# Changing a nanobody against a bacterial DUF2188 domain-containing protein

Target sequence: MTDKDRHVVPNPNGGWEVKKPGAGRASAHTDTQAQASARAREITANTGGETVVHGRDGRIRQKDTSPKGHDPNPPRDKR

Starting nanobody: QVQLVESGGGLVQPGRSLRLSCAASGYTGSFIVMAWYRQAPGKQRELVASIFVNGATYYADSVKGRFTISRDNGKNTVYLQMNSLKPEDTAVYYCNVEPYDYWGQGTQVTVSS

Predicted complex (target, then binder):
């Protein structure tokens, strides 16, 4: 269950990435986790996969299947 | 189907080093996160270090500067270089991967005179 899923992970050089499992390139790079999560949900709405959000320590904090249709507007960066 | 096999544990004197390895088989992709946990007798399992597929790392405060996590994405293998070992590092060390939460059987590390 990897090709349809997207993972939100920290970027070693700052910010957050949306990663497809097995892909070398990130699907997106954003300043905040919330922005990356919103982008990942937009993608999984189209693929049917899950959005999986990781904390900085690597542990999964959220697992979301996209709801029917489009996700809500992405949260704005509040940090 | 996915199997994680840890190796490299043992009995060593304080101040010495060990290198742990964990090889995953039965999976053809790359795990997003590979991690090491440890559990000492009577204590809860604690996260020691983790490494993301993009190279981002995390270390528990108790091991920063002494332990180094690394991975070989081509072999689905994660390593833990443990330097300057202390008796407090005595534990069973477990390999863990995400997203599927697979665990190895553990390898004993004992640091004692």
């Amino acid at each position: 269950m990897t090709d349809k899923d997207r993972h939100v992970v920290p970027n070693p050089n700052g910010g957050w990435e949306v990663k497809k499992p097995g892909a070398g390139r990130a699907s997106a790079h954003t300043d905040t986790q919330a922005q990356a999560s919103a982008r990942a949900r937009e993608i999984t709405a189209n693929t049917g996969g899950e959005t999986v959000v990781h904390g900085r320590d690597g542990r999964i904090r959220q697992k979301d299947t996209s709801p029917k249709g489009h996700d809500p507007n992405p949260p704005r960066d509040k940090r | 189907q996915v199997q994680l096999v840890e190796s490299g544990g043992g009995l060593v004197q304080p101040g010495r080093s060990l290198r742990l390895s964990c090889a995953a088989s039965g999976y053809t992709g790359s795990f997003i996160v590979m991690a090491w946990y440890r559990q000492a007798p009577g204590k809860q399992r604690e996260l020691v270090a983790s490494i993301f597929v993009n190279g981002a790392t995390y270390y528990a405060d108790s091991v920063k500067g002494r332990f180094t996590i690394s991975r070989d994405n081509g072999k689905n293998t994660v390593y833990l270089q443990m330097n300057s070992l202390k008796p407090e590092d005595t534990a069973v060390y477990y390999c863990n991967v995400e997203p599927y939460d697979y665990w190895g059987q553990g390898t004993q590390v004992t640091v004692s005179s």

The site combines target strand residues, including His7, Val9, Pro10, Glu17 and His54, with a loop from Gly55 to Ile60. The nanobody meets it with all three binding loops, CDR1 to CDR3, and framework residue Leu47. Numbering is sequential along each chain.

All structures and effects on binding here come from computation, not measurement. Each round alters the working design, the best nanobody so far.

## Round 1: Val33→Leu + Phe52→Tyr + Glu98→Asp

Q: Val33 touches target Gly58, Glu98 touches target Ile60, and Phe52 lies against target Val9, Pro10, His54, Arg56 and Gly58. How do three conservative changes fare?

A: Predicted affinity falls sharply, and no reliable binding arrangement emerges. Added bulk near target Gly58 may crowd a close fit.

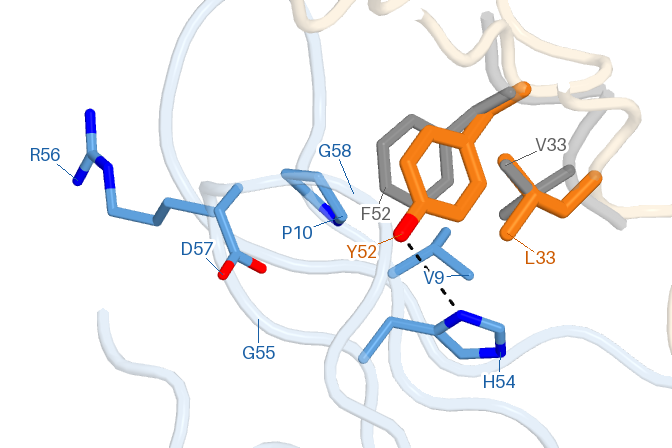
Phe52→Tyr and Val33→Leu near target Val9, His54 and Gly58, with old side chains gray, new ones orange and target residues blue. Only one of the repeated predictions is pictured each time, with dashes for its possible hydrogen bonds; the text goes by what most predictions agree on, which may be fewer bonds.

## Round 2: Ser50→Asn + Asn54→Phe + Pro99→Asn

Q: Ser50 hydrogen-bonds to the target's Asp57 backbone. Asn54 bonds to its Pro10 backbone and Glu17 and touches its Pro12, while Pro99 meets target His7. What if all three change?

A: The modelled interface deteriorates severely, leaving the nanobody's placement uncertain. Phenylalanine's side chain cannot replace asparagine's hydrogen bonds, which may contribute.

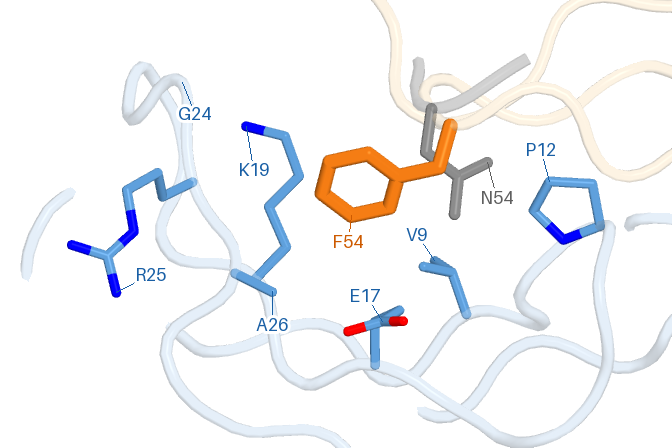
Asn54→Phe near target Pro12, Glu17 and Lys19.

## Round 3: Phe52→Leu + Asn54→Tyr + Glu98→Asp

Q: Phe52 and Asn54 both meet target Pro10, and Glu98 meets target Ile60. What follows from replacing them?

A: Predicted affinity drops steeply, with no dependable complex. Losing both Phe52's flat ring and Asn54's compact amide could spoil CDR2's fit.

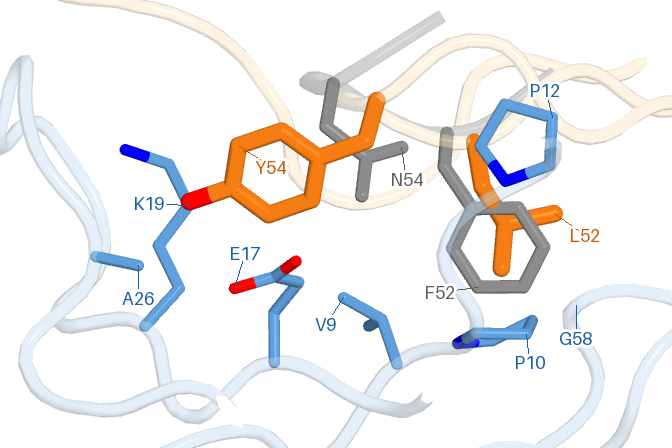
Phe52→Leu and Asn54→Tyr near target Val9, Pro10 and Glu17.

## Round 4: Val33→Glu + Phe52→Tyr + Pro99→Leu

Q: Val33 and Phe52 share target Gly58, while Pro99 rests on target His7. What do a charge, a hydroxyl and a branched chain do?

A: They are predicted to be very harmful, and the contacts become unclear. Burying glutamate may be costly, though its effect is not isolated.

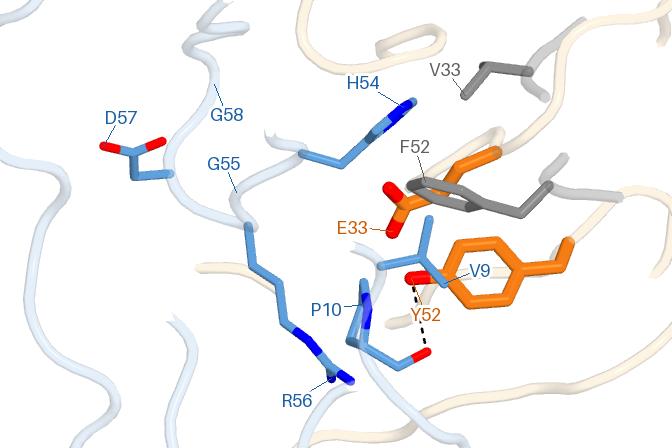
Phe52→Tyr and Val33→Glu near target His54, Asp57 and Gly58.

## Round 5: Tyr58→Val

Q: Binder Tyr58, in CDR2, lies against target Asp57. How does a small, branched side chain compare?

A: Predicted affinity falls greatly, and the nanobody finds no convincing position. Valine probably lacks the ring's reach and broad face.

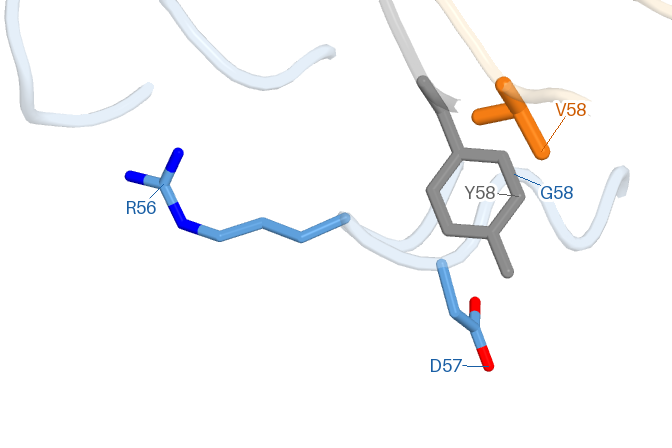
Tyr58→Val near target Arg56, Asp57 and Gly58.

## Round 6: Ile32→Val + Asn54→Gly + Pro99→Trp

Q: Ile32 touches target His7, Pro21 and His54, Asn54 bonds to target Glu17, and Pro99 shares His7. What if the first two shrink and the last grows?

A: The modelled interface deteriorates badly and has no trustworthy geometry. Lost hydrogen bonds or crowding by tryptophan could be responsible.

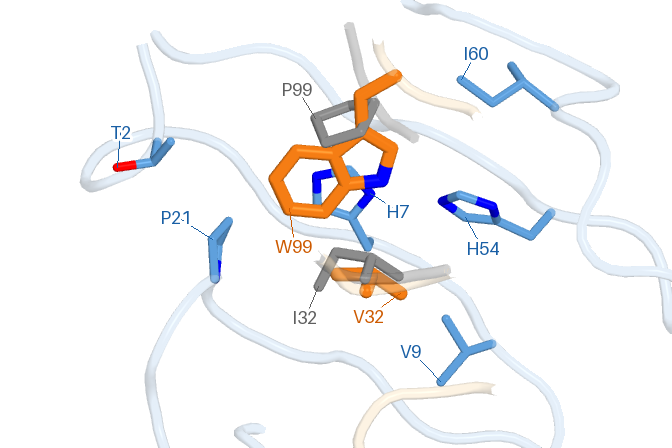
Pro99→Trp and Ile32→Val, overlaid on the earlier pose, near target His7, Pro21 and His54.

## Round 7: Tyr27→Trp + Asn54→Trp + Tyr58→Leu

Q: Tyr27 has no lasting target contact, Asn54 bonds to target Pro10 and Glu17, and Tyr58 meets target Asp57. How do more hydrophobic residues fare?

A: The set is predicted to be strongly harmful, leaving the binding mode unresolved. Removing both the amide and Tyr58's ring plausibly undermines CDR2.

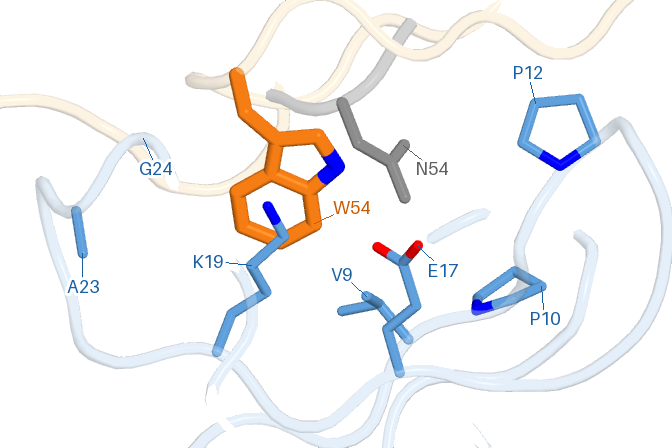
Asn54→Trp near target Pro10, Pro12 and Glu17.

## Round 8: Tyr58→Glu

Q: What happens when the binder's ring against target Asp57 becomes an acid?

A: Predicted affinity plunges, with no reliable placement. Charge repulsion may contribute, but neutral valine also fared badly, suggesting the missing ring matters.

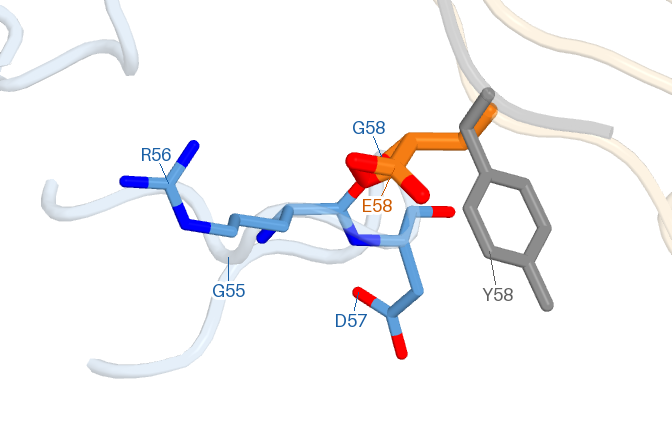
Tyr58→Glu near target Arg56 and Asp57.

## Round 9: Ile32→Pro + Ser50→Asp + Ala56→Ile

Q: Ile32 touches target His7, Ser50 bonds to the target's Asp57 backbone, and Ala56 meets target Pro12. What does this combination do?

A: The modelled interface deteriorates drastically, and its arrangement is uncertain. Proline may distort CDR1, or the new aspartate may repel target Asp57.

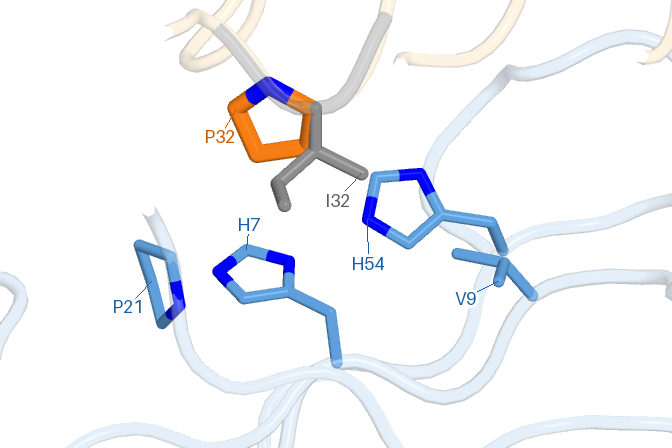
Ile32→Pro, overlaid on the earlier pose, near target His7, Pro21 and His54.

## Round 10: Gly29→Ser

Q: The working design is still the starting nanobody, whose Gly29 makes no persistent target contact. Does adding a side chain matter?

A: Predicted affinity rises, and the change is kept. Ser29 has no steady partner on the target either, so contacts do not explain this. Being less flexible than glycine, serine might steady CDR1.

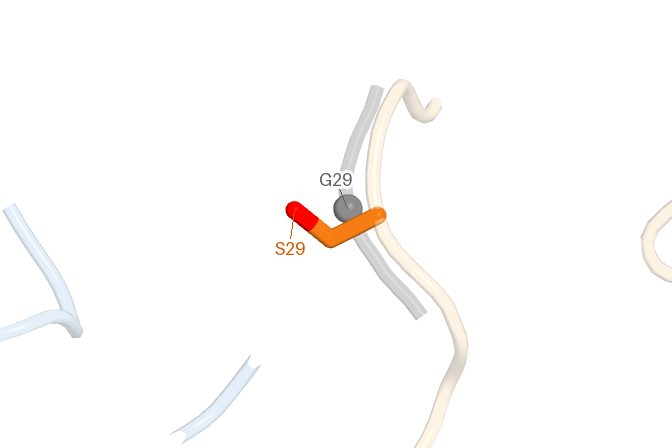
Gly29→Ser, with no target residue close enough to draw.

## Round 11: Tyr58→Gly + Glu98→Phe + Pro99→Arg

Q: These binder residues touch target Asp57, Ile60 and His7, respectively. What if the first loses its side chain while the others grow?

A: Predicted affinity falls heavily, no credible complex forms, and the changes are dropped. Losing Tyr58's ring could suffice, so the CDR3 changes are hard to judge.

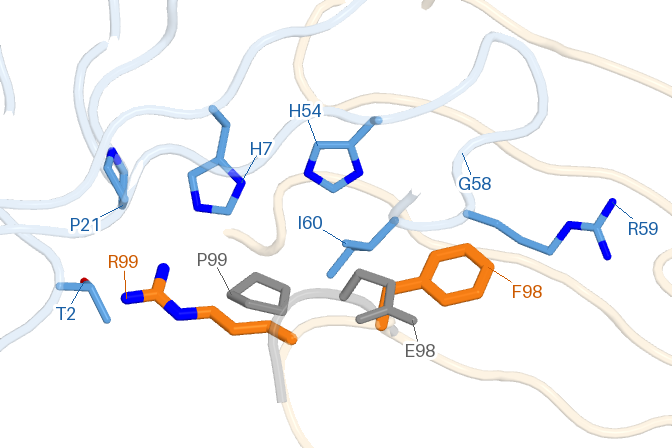
Glu98→Phe and Pro99→Arg, overlaid on the earlier pose, near target His7 and Ile60.

## Round 12: Ile32→Val + Phe52→Met + Tyr58→Arg

Q: Ile32 and Phe52 share target His54, and Tyr58 meets target Asp57. What comes of trimming isoleucine and exchanging both rings for flexible chains?

A: This is predicted to be highly harmful and is discarded. The nanobody's position is uncertain, but any attraction between arginine and target Asp57 apparently cannot offset the losses.

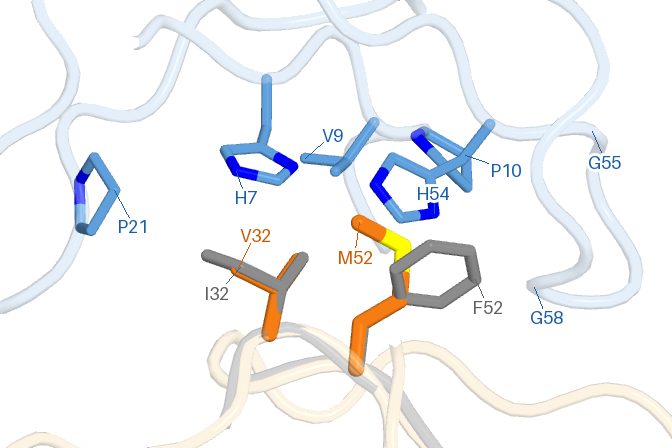
Phe52→Met and Ile32→Val, overlaid on the earlier pose, near target His7, Val9 and His54.

## Round 13: Ala56→Pro + Tyr58→Phe + Pro99→Ile

Q: The old residues touch target Pro12, Asp57 and His7, respectively. How do these nonpolar replacements fare?

A: The modelled interface improves, and all three enter the working design. Pro56 touches target Pro10 as well as Pro12, Phe58 stays against target Asp57, and Ile99 only grazes target Ile60. Elsewhere, Val33 gains target His54 and Leu47 gains target Arg59, while Asn54 loses target Pro12 and Glu98 loosens from Ile60.

Proline may stiffen CDR2 while adding contact, and the hydroxyl at position 58 seems dispensable. No single change can be credited.

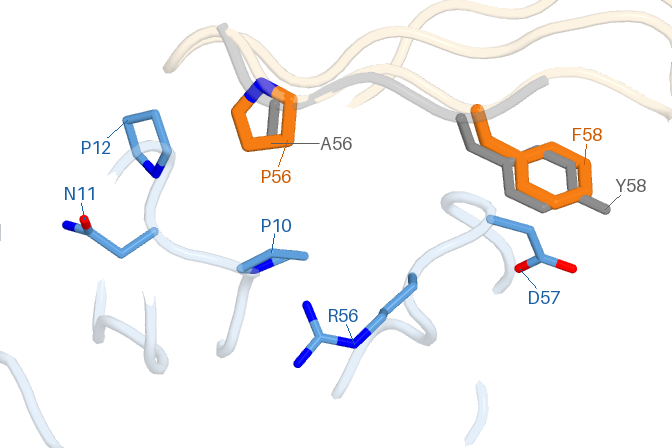
Ala56→Pro and Tyr58→Phe near target Pro10, Pro12 and Asp57.

## Round 14: Glu98→Tyr + Tyr100→Asp + Asp101→Asn

Q: Glu98 now just brushes target Ile60, while Tyr100 and Asp101 lack stable target contacts. What does reworking CDR3 do?

A: Predicted affinity rises, and the set is carried forward. Tyr98 lies along target Gly58, Arg59 and Ile60, Ile99 reaches target Met1, and Asp100 and Asn101 make no lasting contact. The ring's coverage of the target loop is a plausible cause, though it is not tested alone.

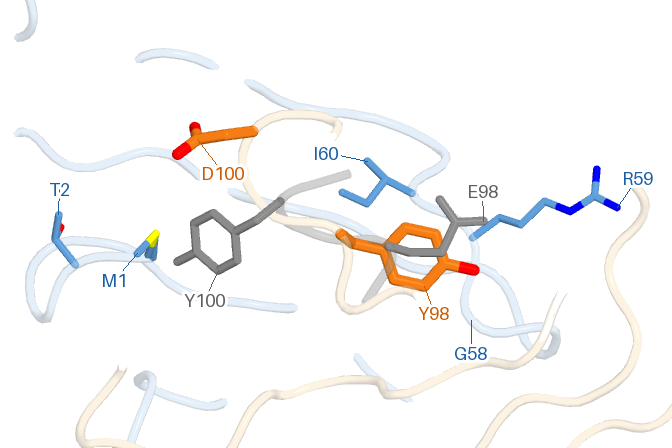
Glu98→Tyr and Tyr100→Asp near target Met1, Arg59 and Ile60.

## Round 15: Val53→Pro + Phe58→Met + Ile99→Met

Q: Val53 skims target Lys19, Phe58 meets target Asp57, and Ile99 touches target Met1. What do a proline and two methionines bring?

A: The modelled interface deteriorates greatly, with no dependable arrangement, so the working design stands. Ring loss at position 58 may again contribute, as may backbone strain from proline.

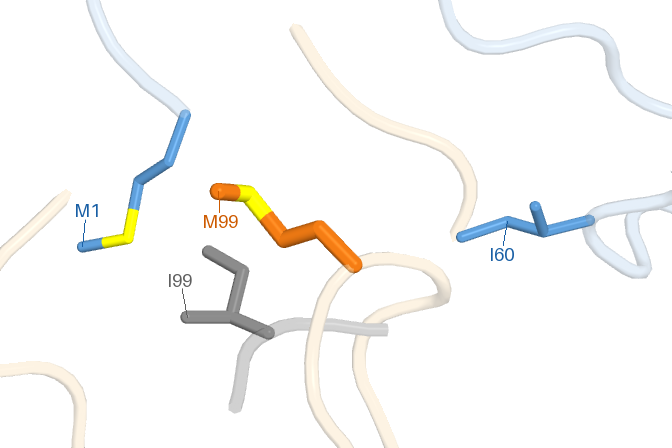
Ile99→Met, overlaid on the earlier pose, near target Met1 and Ile60.

## Round 16: Ile32→Phe + Phe58→Tyr + Tyr98→Asp

Q: Ile32 touches target His7 and His54, Phe58 meets target Asp57, and Tyr98 covers target Gly58 to Ile60. How does this trio fare?

A: Predicted affinity falls, and the changes are not kept. Phe32 touches target Met1, His7, Lys19 and Pro21 but leaves His54, while Tyr58 retains target Asp57. Asp98 scarcely reaches target Met1 and Ile60, and Ile99 loses Met1. Uncovering the target loop may outweigh Phe32's new contacts.

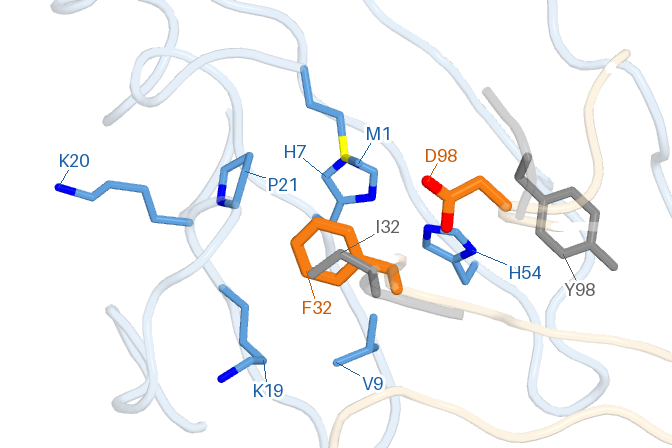
Ile32→Phe and Tyr98→Asp near target Met1, His7, Lys19 and Pro21.

## The resulting design

The best design comes from round 14, with predicted affinity far above the start. It carries Gly29→Ser + Ala56→Pro + Tyr58→Phe + Glu98→Tyr + Pro99→Ile + Tyr100→Asp + Asp101→Asn.

Final sequence: QVQLVESGGGLVQPGRSLRLSCAASGYTSSFIVMAWYRQAPGKQRELVASIFVNGPTFYADSVKGRFTISRDNGKNTVYLQMNSLKPEDTAVYYCNVYIDNYWGQGTQVTVSS

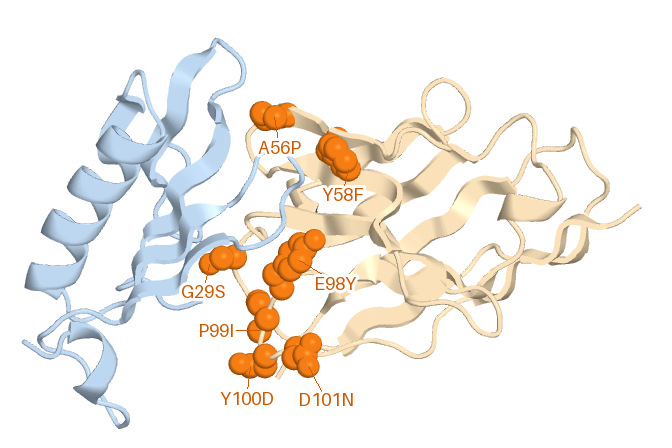
The whole final complex, with the target pale blue, the binder pale orange and side chains that differ from the start as orange spheres.

## What this target wants

The predictions favor a CDR2 with Phe52 bridging the target's strands and loop, and an aromatic ring at position 58 against target Asp57. Small polar Ser50 and Asn54 supply hydrogen bonds, while Pro56 rests on target Pro10 and Pro12.

Around this core, they favor aliphatic Ile32 and Val33 at target His54, Leu47 and a broad Tyr98 along the target loop, and serine at noncontacting position 29. Binder Ile99 and Tyr27 meet target Met1, with Tyr27 also bonding to its backbone.

The clearest thing to avoid is a nonaromatic residue at binder position 58. Replacing Ile32, Val33, Ser50, Phe52 or Asn54 also looks risky, although those predicted losses come only from combined changes.